Antibody Fv substitutions against a HigA family antidote protein

The target was an addiction module antidote protein of the HigA family, from Prevotellaceae.

Target sequence, possibly a single domain: MAVHPGMMIKPELDERGISQKEFAKILGTQPSHLSEVLNGKRALTTELAVKIENAIGLPAKILLSAQTQYELESTVEDNQHETVALTIPVRDRNLLQELVRKFGWACVF

Starting Fv, each chain numbered sequentially: VH: EVQLVESGGGLIQPGGSLRLSCVVSGFDVGTVVMSWIRQAPGKGLEWVSVIINKVEMHYADSVKGRFTISRDSSQNTLYLQMNSLRAEDTAVYYCARLGSGLAAWGQGTLVTVSS VL: DIQMTQSPSPLSASVGDRVTITCQASQDISKDLNWYQQKPGKAPKLLIHDATNLQAGVPSRFSGSGSGTDFTFTISSLQPEDIATYYCQQDKTNRYTFGGGTKVEIK

Computed backbone of the complex, before any changes:
Amino acid sequence: MAVHPGMMIKPELDERGISQKEFAKILGTQPSHLSEVLNGKRALTTELAVKIENAIGLPAKILLSAQTQYELESTVEDNQHETVALTIPVRDRNLLQELVRKFGWACVF
Amino acid sequence: EVQLVESGGGLIQPGGSLRLSCVVSGFDVGTVVMSWIRQAPGKGLEWVSVIINKVEMHYADSVKGRFTISRDSSQNTLYLQMNSLRAEDTAVYYCARLGSGLAAWGQGTLVTVSS
Amino acid sequence: DIQMTQSPSPLSASVGDRVTITCQASQDISKDLNWYQQKPGKAPKLLIHDATNLQAGVPSRFSGSGSGTDFTFTISSLQPEDIATYYCQQDKTNRYTFGGGTKVEIK
């Protein structure tokens, strides 16, 4: 149920037509390292989140909050669900719609 | 929809300067990796320069110190400032976007350096 | 800089022939090798990226293989429209060096 940062980043790259290889060069990171972050296999660092915000405009705070929530839900076996309210810029509305559609999120606007 | 259009080529004397422009449509020039490639008449392709992001640019050794790559996102235009031109700089100059390979190229602009 | 060495250059072949072009990098570039086709008076056209991946719209008779330092580009059955010069190019580093080119001609 939790969204990791790669689920927000990948659609933005697709919309802009930016490949992961190209994005790795822009960020100054290895393609394999970026791939692992985007697939939730490696934690998003603050440094990388800032670079991503500078490159494509996704706020680093939102990305890091998603990483933290993903880690909490991945390590907790409690069946209780918590609601998280996110503020997303209007230009990211398509990203939000795809996330809701794909993962069944309850959105509070 | 993606288009790259170079301009600014021409005939120039050795030691002169030219600025090439590459007007881009279909994507934001400031958010992607852009490169200049040249081809001397009858010769192969030679990589010239790349702009990676706001702070990272690279140049072939043959042009380092004489050429400067830059871009202006408000005009969606990539530039190549060429100073201290030499006869061996004579070539068609292409701008290209580097993604998974150089998939988008302009038509090229000819620079001739001759006394 | 990474030097890229193409062979043969030039290459003469008949329509229907299998054409093979090799590209050797001076150091390990993993699979970060691209192949381009250029016809006279035109800009290069990307055919294959990352050693093996065919660009959309590129005929399936074109293929690429290799990793590390040794790469191969193949046209399985040469067609008249394939007469062109072919280039390899590495993008492992931020200095995107090209091979010297292979001009494919009709015998």
């Amino acid at each position: 149920m939790a969204v990791h940062p790669g689920m927000m980043i990948k659609p933005e790259l697709d919309e802009r037509g930016i490949s992961q290889k190209e994005f790795a060069k822009i960020l100054g990171t290895q393609p394999s390292h970026l791939s692992e972050v985007l697939n939730g296999k490696r934690a998003l660092t603050t440094e990388l989140a800032v670079k991503i915000e500078n490159a494509i405009g996704l706020p680093a705070k939102i990305l890091l909050s998603a990483q933290t929530q993903y880690e909490l839900e991945s390590t907790v076996e409690d069946n209780q669900h918590e609601t998280v309210a996110l503020t997303i810029p209007v230009r990211d509305r398509n990203l939000l719609q795809e996330l809701v559609r794909k993962f069944g999120w309850a959105c509070v606007f | 929809e993606v288009q790259l259009v170079e301009s600014g080529g021409g005939l120039i004397q050795p030691g002169g300067s030219l600025r090439l422009s590459c007007v881009v449509s279909g994507f934001d020039v400031g958010t992607v990796v852009m490169s200049w490639i040249r081809q001397a008449p009858g010769k192969g392709l030679e990589w010239v320069s790349v702009i990676i992001n706001k702070v990272e640019m690279h140049y072939a050794d043959s042009v380092k110190g004489r050429f400067t790559i830059s871009r202006d996102s408000s005009q969606n235009t990539l530039y190549l400032q060429m100073n201290s031109l030499r006869a061996e700089d004579t070539a068609v100059y292409y701008c290209a976007r580097l993604g998974s390979g150089l998939a988008a190229w302009g038509q090229g602009t000819l620079v001739t350096v001759s006394s | 800089d990474i030097q890229m060495t193409q062979s043969p250059s030039p290459l003469s072949a008949s329509v229907g022939d299998r054409v093979t072009i090799t590209c050797q990098a001076s150091q390990d570039i993993s699979k970060d090798l691209n192949w381009y086709q250029q016809k006279p008076g035109k800009a290069p056209k990307l055919l294959i990226h990352d050693a093996t991946n065919l660009q959309a719209g590129v005929p399936s008779r074109f293929s690429g293989s290799g990793s590390g330092t040794d790469f191969t580009f193949t046209i399985s059955s040469l067609q008249p429209e394939d007469i062109a010069t072919y280039y390899c190019q590495q993008d492992k580093t931020n200095r995107y060096t090209f091979g010297g080119g292979t001009k494919v001609e009709i015998k």

All structures and effects described here were computed, by comparing predicted interfaces, and none was measured.

The first mutant, light p.Tyr96Leu in CDR-L3, gave a predicted gain over the starting design. The tyrosine had packed against target Lys25, whereas the leucine made no lasting contact. That packing was apparently dispensable, although the contacts did not explain the improvement. This mutant became the reference for subsequent substitutions.

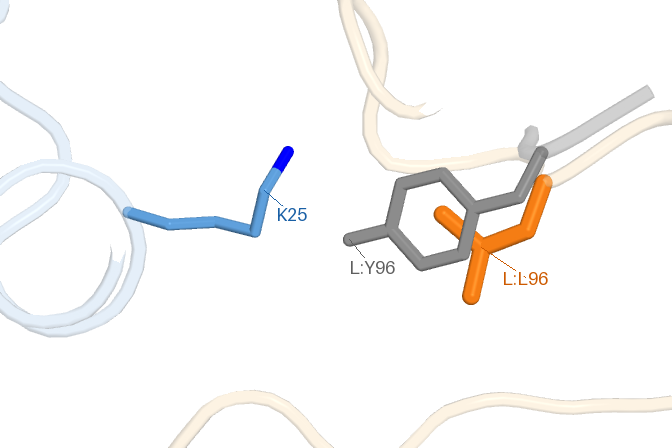
Light p.Tyr96Leu beside target Lys25, with the old side chain gray, the new one orange and the target blue. In every panel, a dashed line is a polar contact in that particular model; the text goes by what most predictions agree on, which may be fewer bonds.

Heavy p.Thr31Ser with heavy p.Arg97Val produced a large predicted loss, and the Fv could not be placed reliably. Thr31 in CDR-H1 had only grazed the target, but Arg97 in CDR-H3 had formed a salt bridge with target Glu22 and a hydrogen bond to the target Gly17 backbone. A valine side chain can do neither, making it the likelier cause, though it was not tested alone.

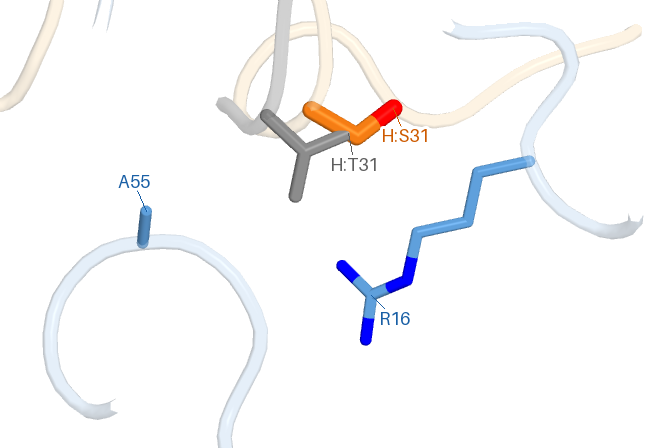
Heavy p.Thr31Ser, overlaid on the reference pose, near target Arg16 and Ala55.

Combining heavy p.Val33Trp and heavy p.Asn53Val made the modelled interaction much weaker, with no dependable pose. Val33 in CDR-H1 had packed against target Ile26, and Asn53 in CDR-H2 had hydrogen-bonded to that isoleucine's backbone. Crowding by tryptophan, loss of the amide, or both could have been responsible.

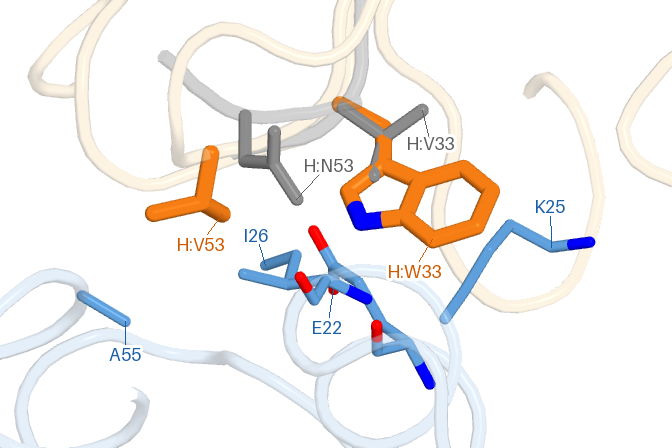
Heavy p.Val33Trp and p.Asn53Val, overlaid on the reference pose, with target Glu22, Lys25, Ile26 and Ala55.

Heavy p.Leu102Tyr in CDR-H3 left the modelled interaction essentially unchanged. Neither side chain touched the target consistently, which probably explained the tolerance. The reference kept its leucine.

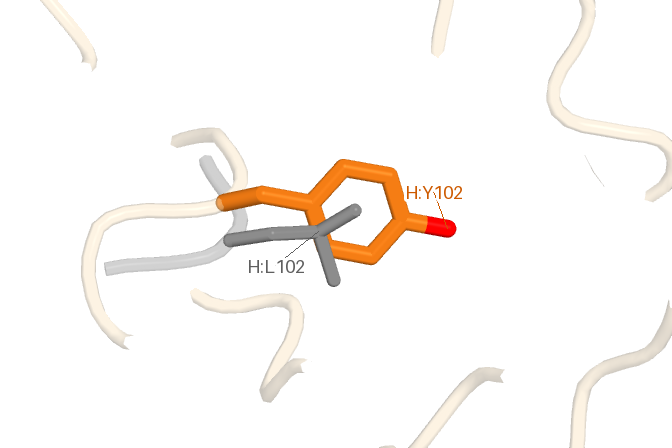
Heavy p.Leu102Tyr, with no target residue near enough to draw.

Light p.Asp50Trp in CDR-L2 caused a large predicted loss and left the pose uncertain. Asp50 had formed a salt bridge with target Lys21, as had light Asp32 and Asp91. Replacing part of this acidic cluster with a bulky, neutral ring probably spoiled both charge pairing and fit.

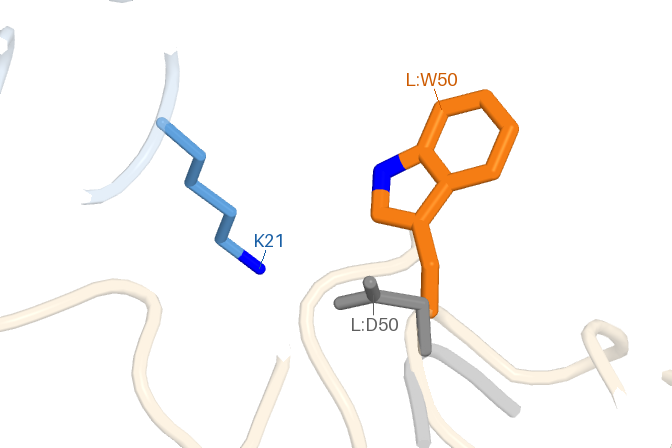
Light p.Asp50Trp beside target Lys21.

With heavy p.Leu98Val in CDR-H3, the modelled interaction became far weaker, and no trustworthy pose emerged. Leu98 had packed against target Lys25, whose charged tip sits on a long hydrocarbon stem. Valine is also hydrophobic, but it is shorter and branches nearer the backbone, so shape seemed to matter here.

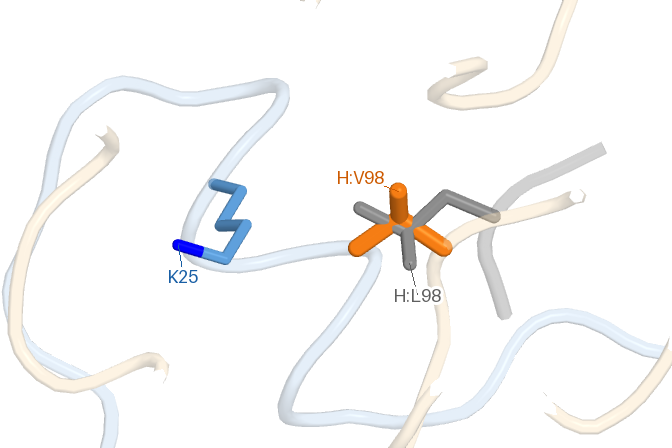
Heavy p.Leu98Val beside target Lys25.

Heavy p.Val32Ala in CDR-H1 brought a large predicted gain. The valine had brushed target Ile18, Glu22 and Ile26, while alanine brushed only Glu22, and neighbouring heavy Val33 gained packing against Glu22. The smaller side chain may have let the loop settle more closely on the target helix. This mutant became the reference.

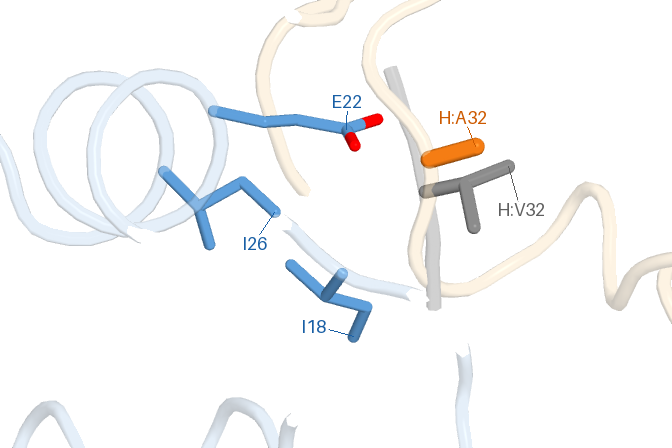
Heavy p.Val32Ala with target Ile18, Glu22 and Ile26.

Heavy p.Thr31Phe together with light p.Asp50Leu weakened the modelled interaction. Phenylalanine packed against target Arg16, which threonine had only skimmed. Leucine, however, gave up the aspartate's salt bridge and packing with target Lys21. The missing charge was a plausible cause, consistent with the tryptophan mutant, but the two effects could not be separated.

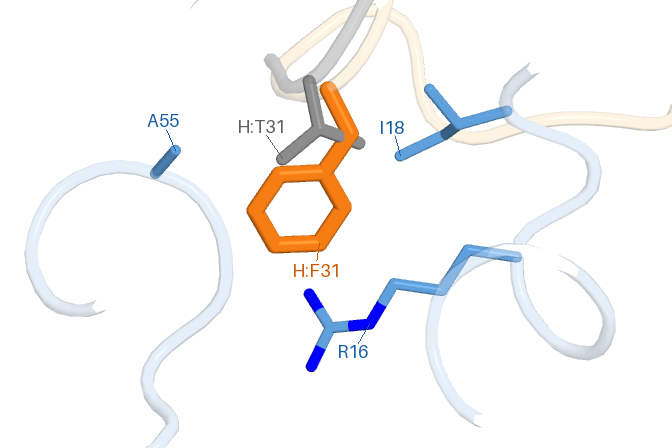
Heavy p.Thr31Phe with target Arg16, Ile18 and Ala55.

Pairing heavy p.Gly99Met in CDR-H3 with light p.Asp91Asn in CDR-L3 led to a large predicted loss. Methionine packed against target Ser19, where glycine had made only slight contact. Asn91 hydrogen-bonded to target Lys25 but lacked the aspartate's salt bridge to Lys21, and light Thr93 lost its backbone hydrogen bond to Lys25. Either the added bulk or the neutralised charge could have disturbed this network.

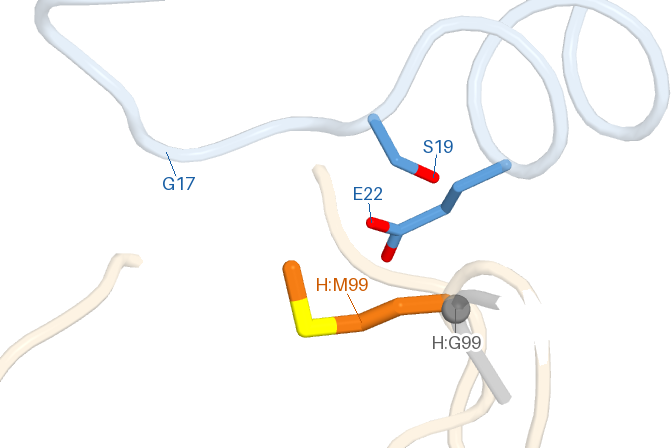
Heavy p.Gly99Met with target Gly17, Ser19 and Glu22.

The modelled interaction was weaker with heavy p.Val33Ile. Valine had packed against target Glu22 and Ile26 and made a backbone hydrogen bond to Glu22. Isoleucine kept the Ile26 packing and reached target Lys25, as did the side of light Asn94, but its Glu22 contacts disappeared. Even one extra carbon seemed to displace the loop, suggesting little spare room.

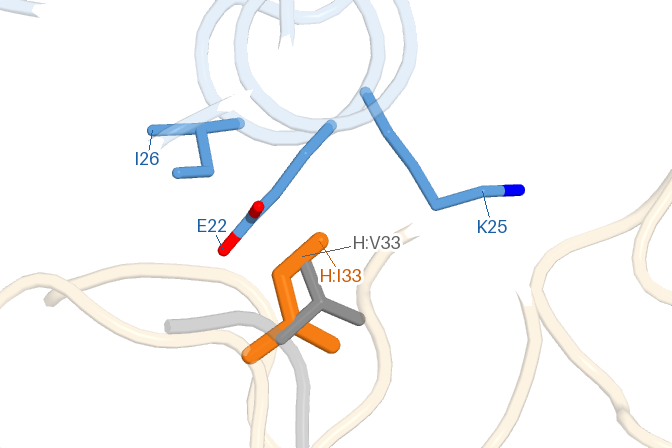
Heavy p.Val33Ile with target Glu22, Lys25 and Ile26.

Heavy p.Leu98Glu resulted in a large predicted loss. Glutamate retained the packing against target Lys25 and added a salt bridge to it, but light Asp91, Thr93 and Asn94 all lost their hydrogen bonds to that lysine. The new charge may have drawn Lys25 away from CDR-L3, so that an attractive ion pair cost more than it supplied.

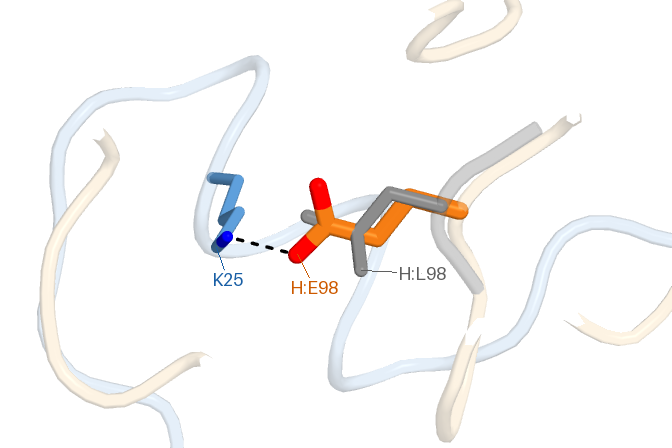
Heavy p.Leu98Glu beside target Lys25.

A mutant carrying heavy p.Ala32Val and heavy p.Leu98Asn had a much weaker modelled interaction and no reliable pose. It reversed the favourable trimming beside target Glu22 and put a short polar residue where leucine had packed against target Lys25. Both substitutions may have contributed.

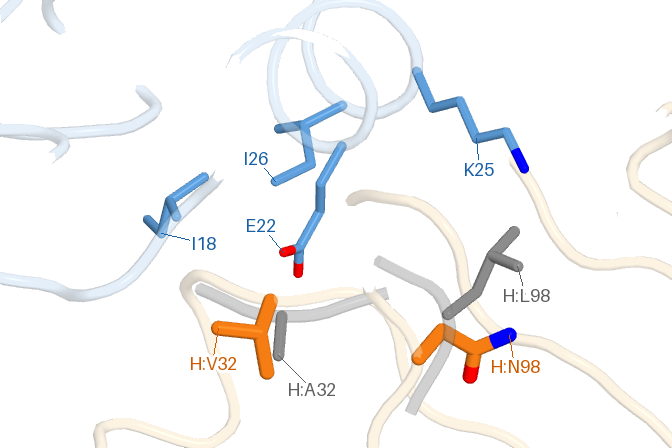
Heavy p.Ala32Val and p.Leu98Asn with target Ile18, Glu22, Lys25 and Ile26.

Light p.Asn94Glu in CDR-L3 also gave a large predicted loss. Asparagine had hydrogen-bonded to target Lys25, while glutamate made no persistent contact despite its complementary charge. The longer side chain was probably poorly positioned to take over that bond.

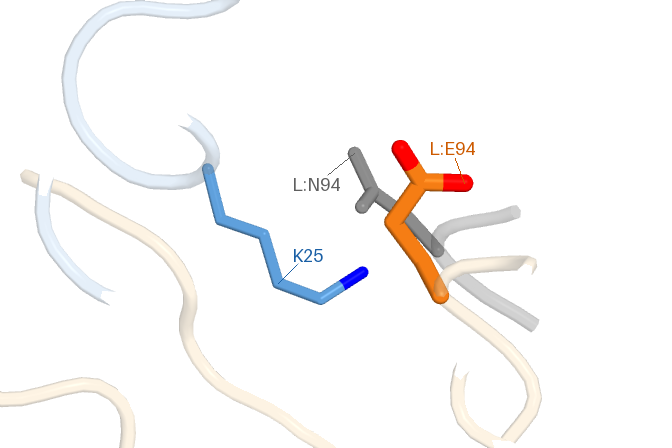
Light p.Asn94Glu beside target Lys25.

After light p.Asp32Tyr in CDR-L1, the modelled interaction was far weaker and the Fv's placement was uncertain. The aspartate had formed a salt bridge with target Lys21. Tyrosine removed that charge and added a large ring, which may have been hard to accommodate.

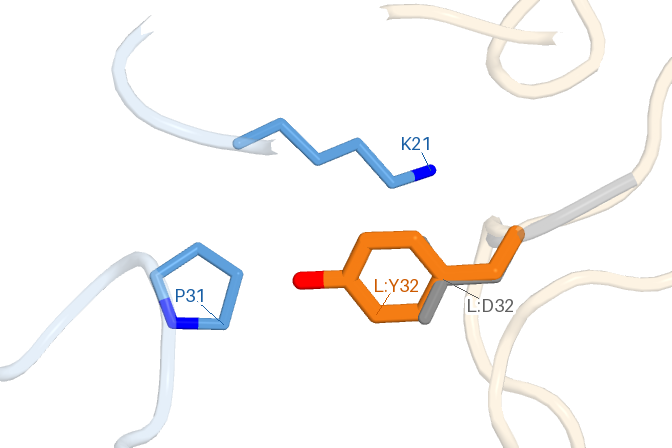
Light p.Asp32Tyr, overlaid on the reference pose, with target Lys21 and Pro31.

Heavy p.Thr31Val with light p.Leu96Phe made the modelled interaction stronger. Valine, similar in shape to threonine but nonpolar, turned a glancing contact with target Ile18 into packing. Phenylalanine packed against target Lys25, where leucine had made no stable contact. In CDR-H3, heavy Leu98 gained packing against target Lys21, and heavy Gly99 and Ser100 gained backbone hydrogen bonds to target Ser19 and Lys21, respectively. Light Asp32 lost its salt bridge, hinting that bulk had contributed to the tyrosine's effect there. Neither substitution could be credited alone, and both entered the reference.

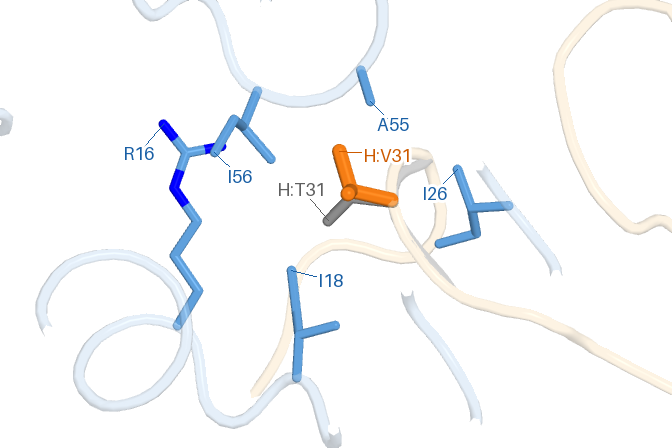
Heavy p.Thr31Val with target Arg16, Ile18, Ile26, Ala55 and Ile56.

Heavy p.Ala32Val combined with heavy p.Leu102Tyr produced a large predicted loss. Position 32 still only brushed target Glu22 and Ile26, and position 102 remained out of contact. Elsewhere, heavy Val31 lost its packing with target Ile18, heavy Leu98 its packing with target Lys21, and heavy Gly99 its bond to target Ser19, although light Asp32 regained its salt bridge and packed against Lys21. Since Tyr102 had been neutral earlier, Val32 was the likelier cause, perhaps by shifting its neighbours.

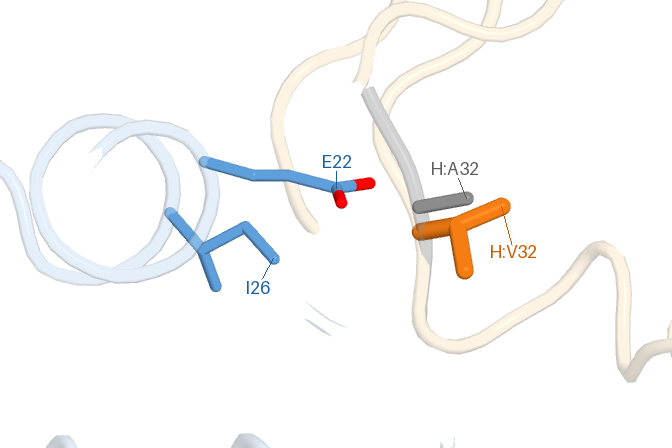
Heavy p.Ala32Val with target Glu22 and Ile26.

Heavy p.Leu98Lys with light p.Asp91Glu left the modelled interaction much weaker, without a credible pose. Leu98 had packed against target Lys21 and Lys25, so a lysine there risked repulsion. Glutamate kept the charge of Asp91, but its extra length may have upset the salt bridge to Lys21 and the backbone hydrogen bond to Lys25. Their separate effects remained unknown.

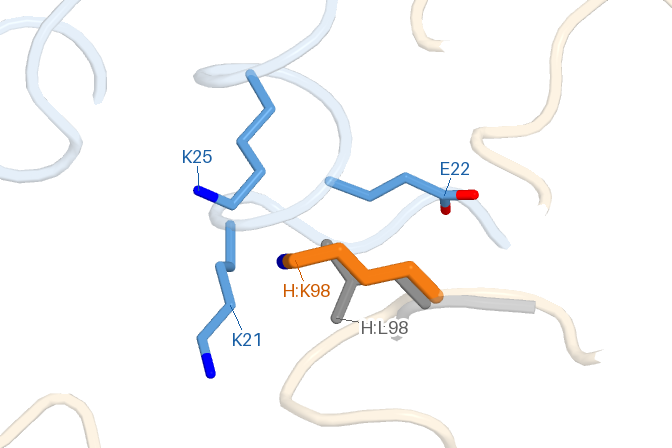
Heavy p.Leu98Lys, overlaid on the reference pose, with target Lys21, Glu22 and Lys25.

The best design overall carried heavy p.Thr31Val, heavy p.Val32Ala and light p.Tyr96Phe relative to the start. It showed a large predicted gain over the starting Fv, and its interface was modelled with confidence.

Final Fv: VH: EVQLVESGGGLIQPGGSLRLSCVVSGFDVGVAVMSWIRQAPGKGLEWVSVIINKVEMHYADSVKGRFTISRDSSQNTLYLQMNSLRAEDTAVYYCARLGSGLAAWGQGTLVTVSS VL: DIQMTQSPSPLSASVGDRVTITCQASQDISKDLNWYQQKPGKAPKLLIHDATNLQAGVPSRFSGSGSGTDFTFTISSLQPEDIATYYCQQDKTNRFTFGGGTKVEIK

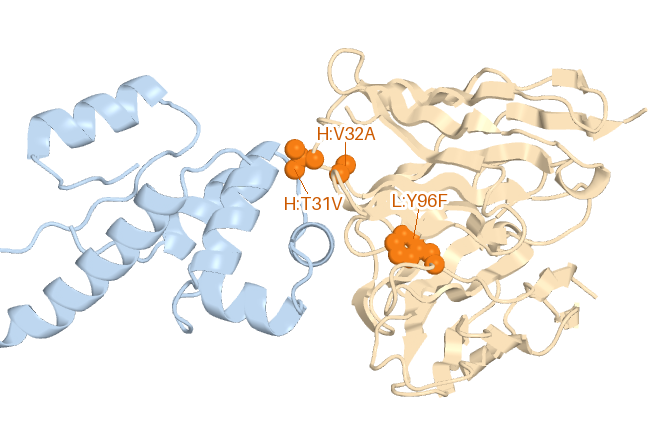
The final complex, with the target pale blue, the Fv pale orange and side chains differing from the start as orange spheres.

The predictions favoured a binder fitted closely to target Lys21, Glu22, Lys25 and Ile26 in a helix, and to the preceding Gly17 to Ser19 loop. Lys21 was best served by short acids at light 50 and 91, and Lys25 by hydrogen bonds from light Asp91, Thr93 and Asn94. Heavy Leu98 supplied nonpolar packing against both lysines. Heavy Arg97 paired with Glu22 and bonded to the Gly17 backbone, heavy Asn53 bonded to the Ile26 backbone, and heavy Gly99 and Ser100 added backbone hydrogen bonds.

In CDR-H1, the models preferred compact hydrophobic residues: alanine at heavy 32, valine at heavy 33 against target Glu22 and Ile26, and valine at heavy 31 against target Ile18, the last supported only jointly with light Phe96. They disfavoured enlarging heavy 32 or 33, replacing heavy Leu98, putting bulky aromatics at light 32 or 50, and introducing glutamates near target Lys25 at the expense of existing hydrogen bonds.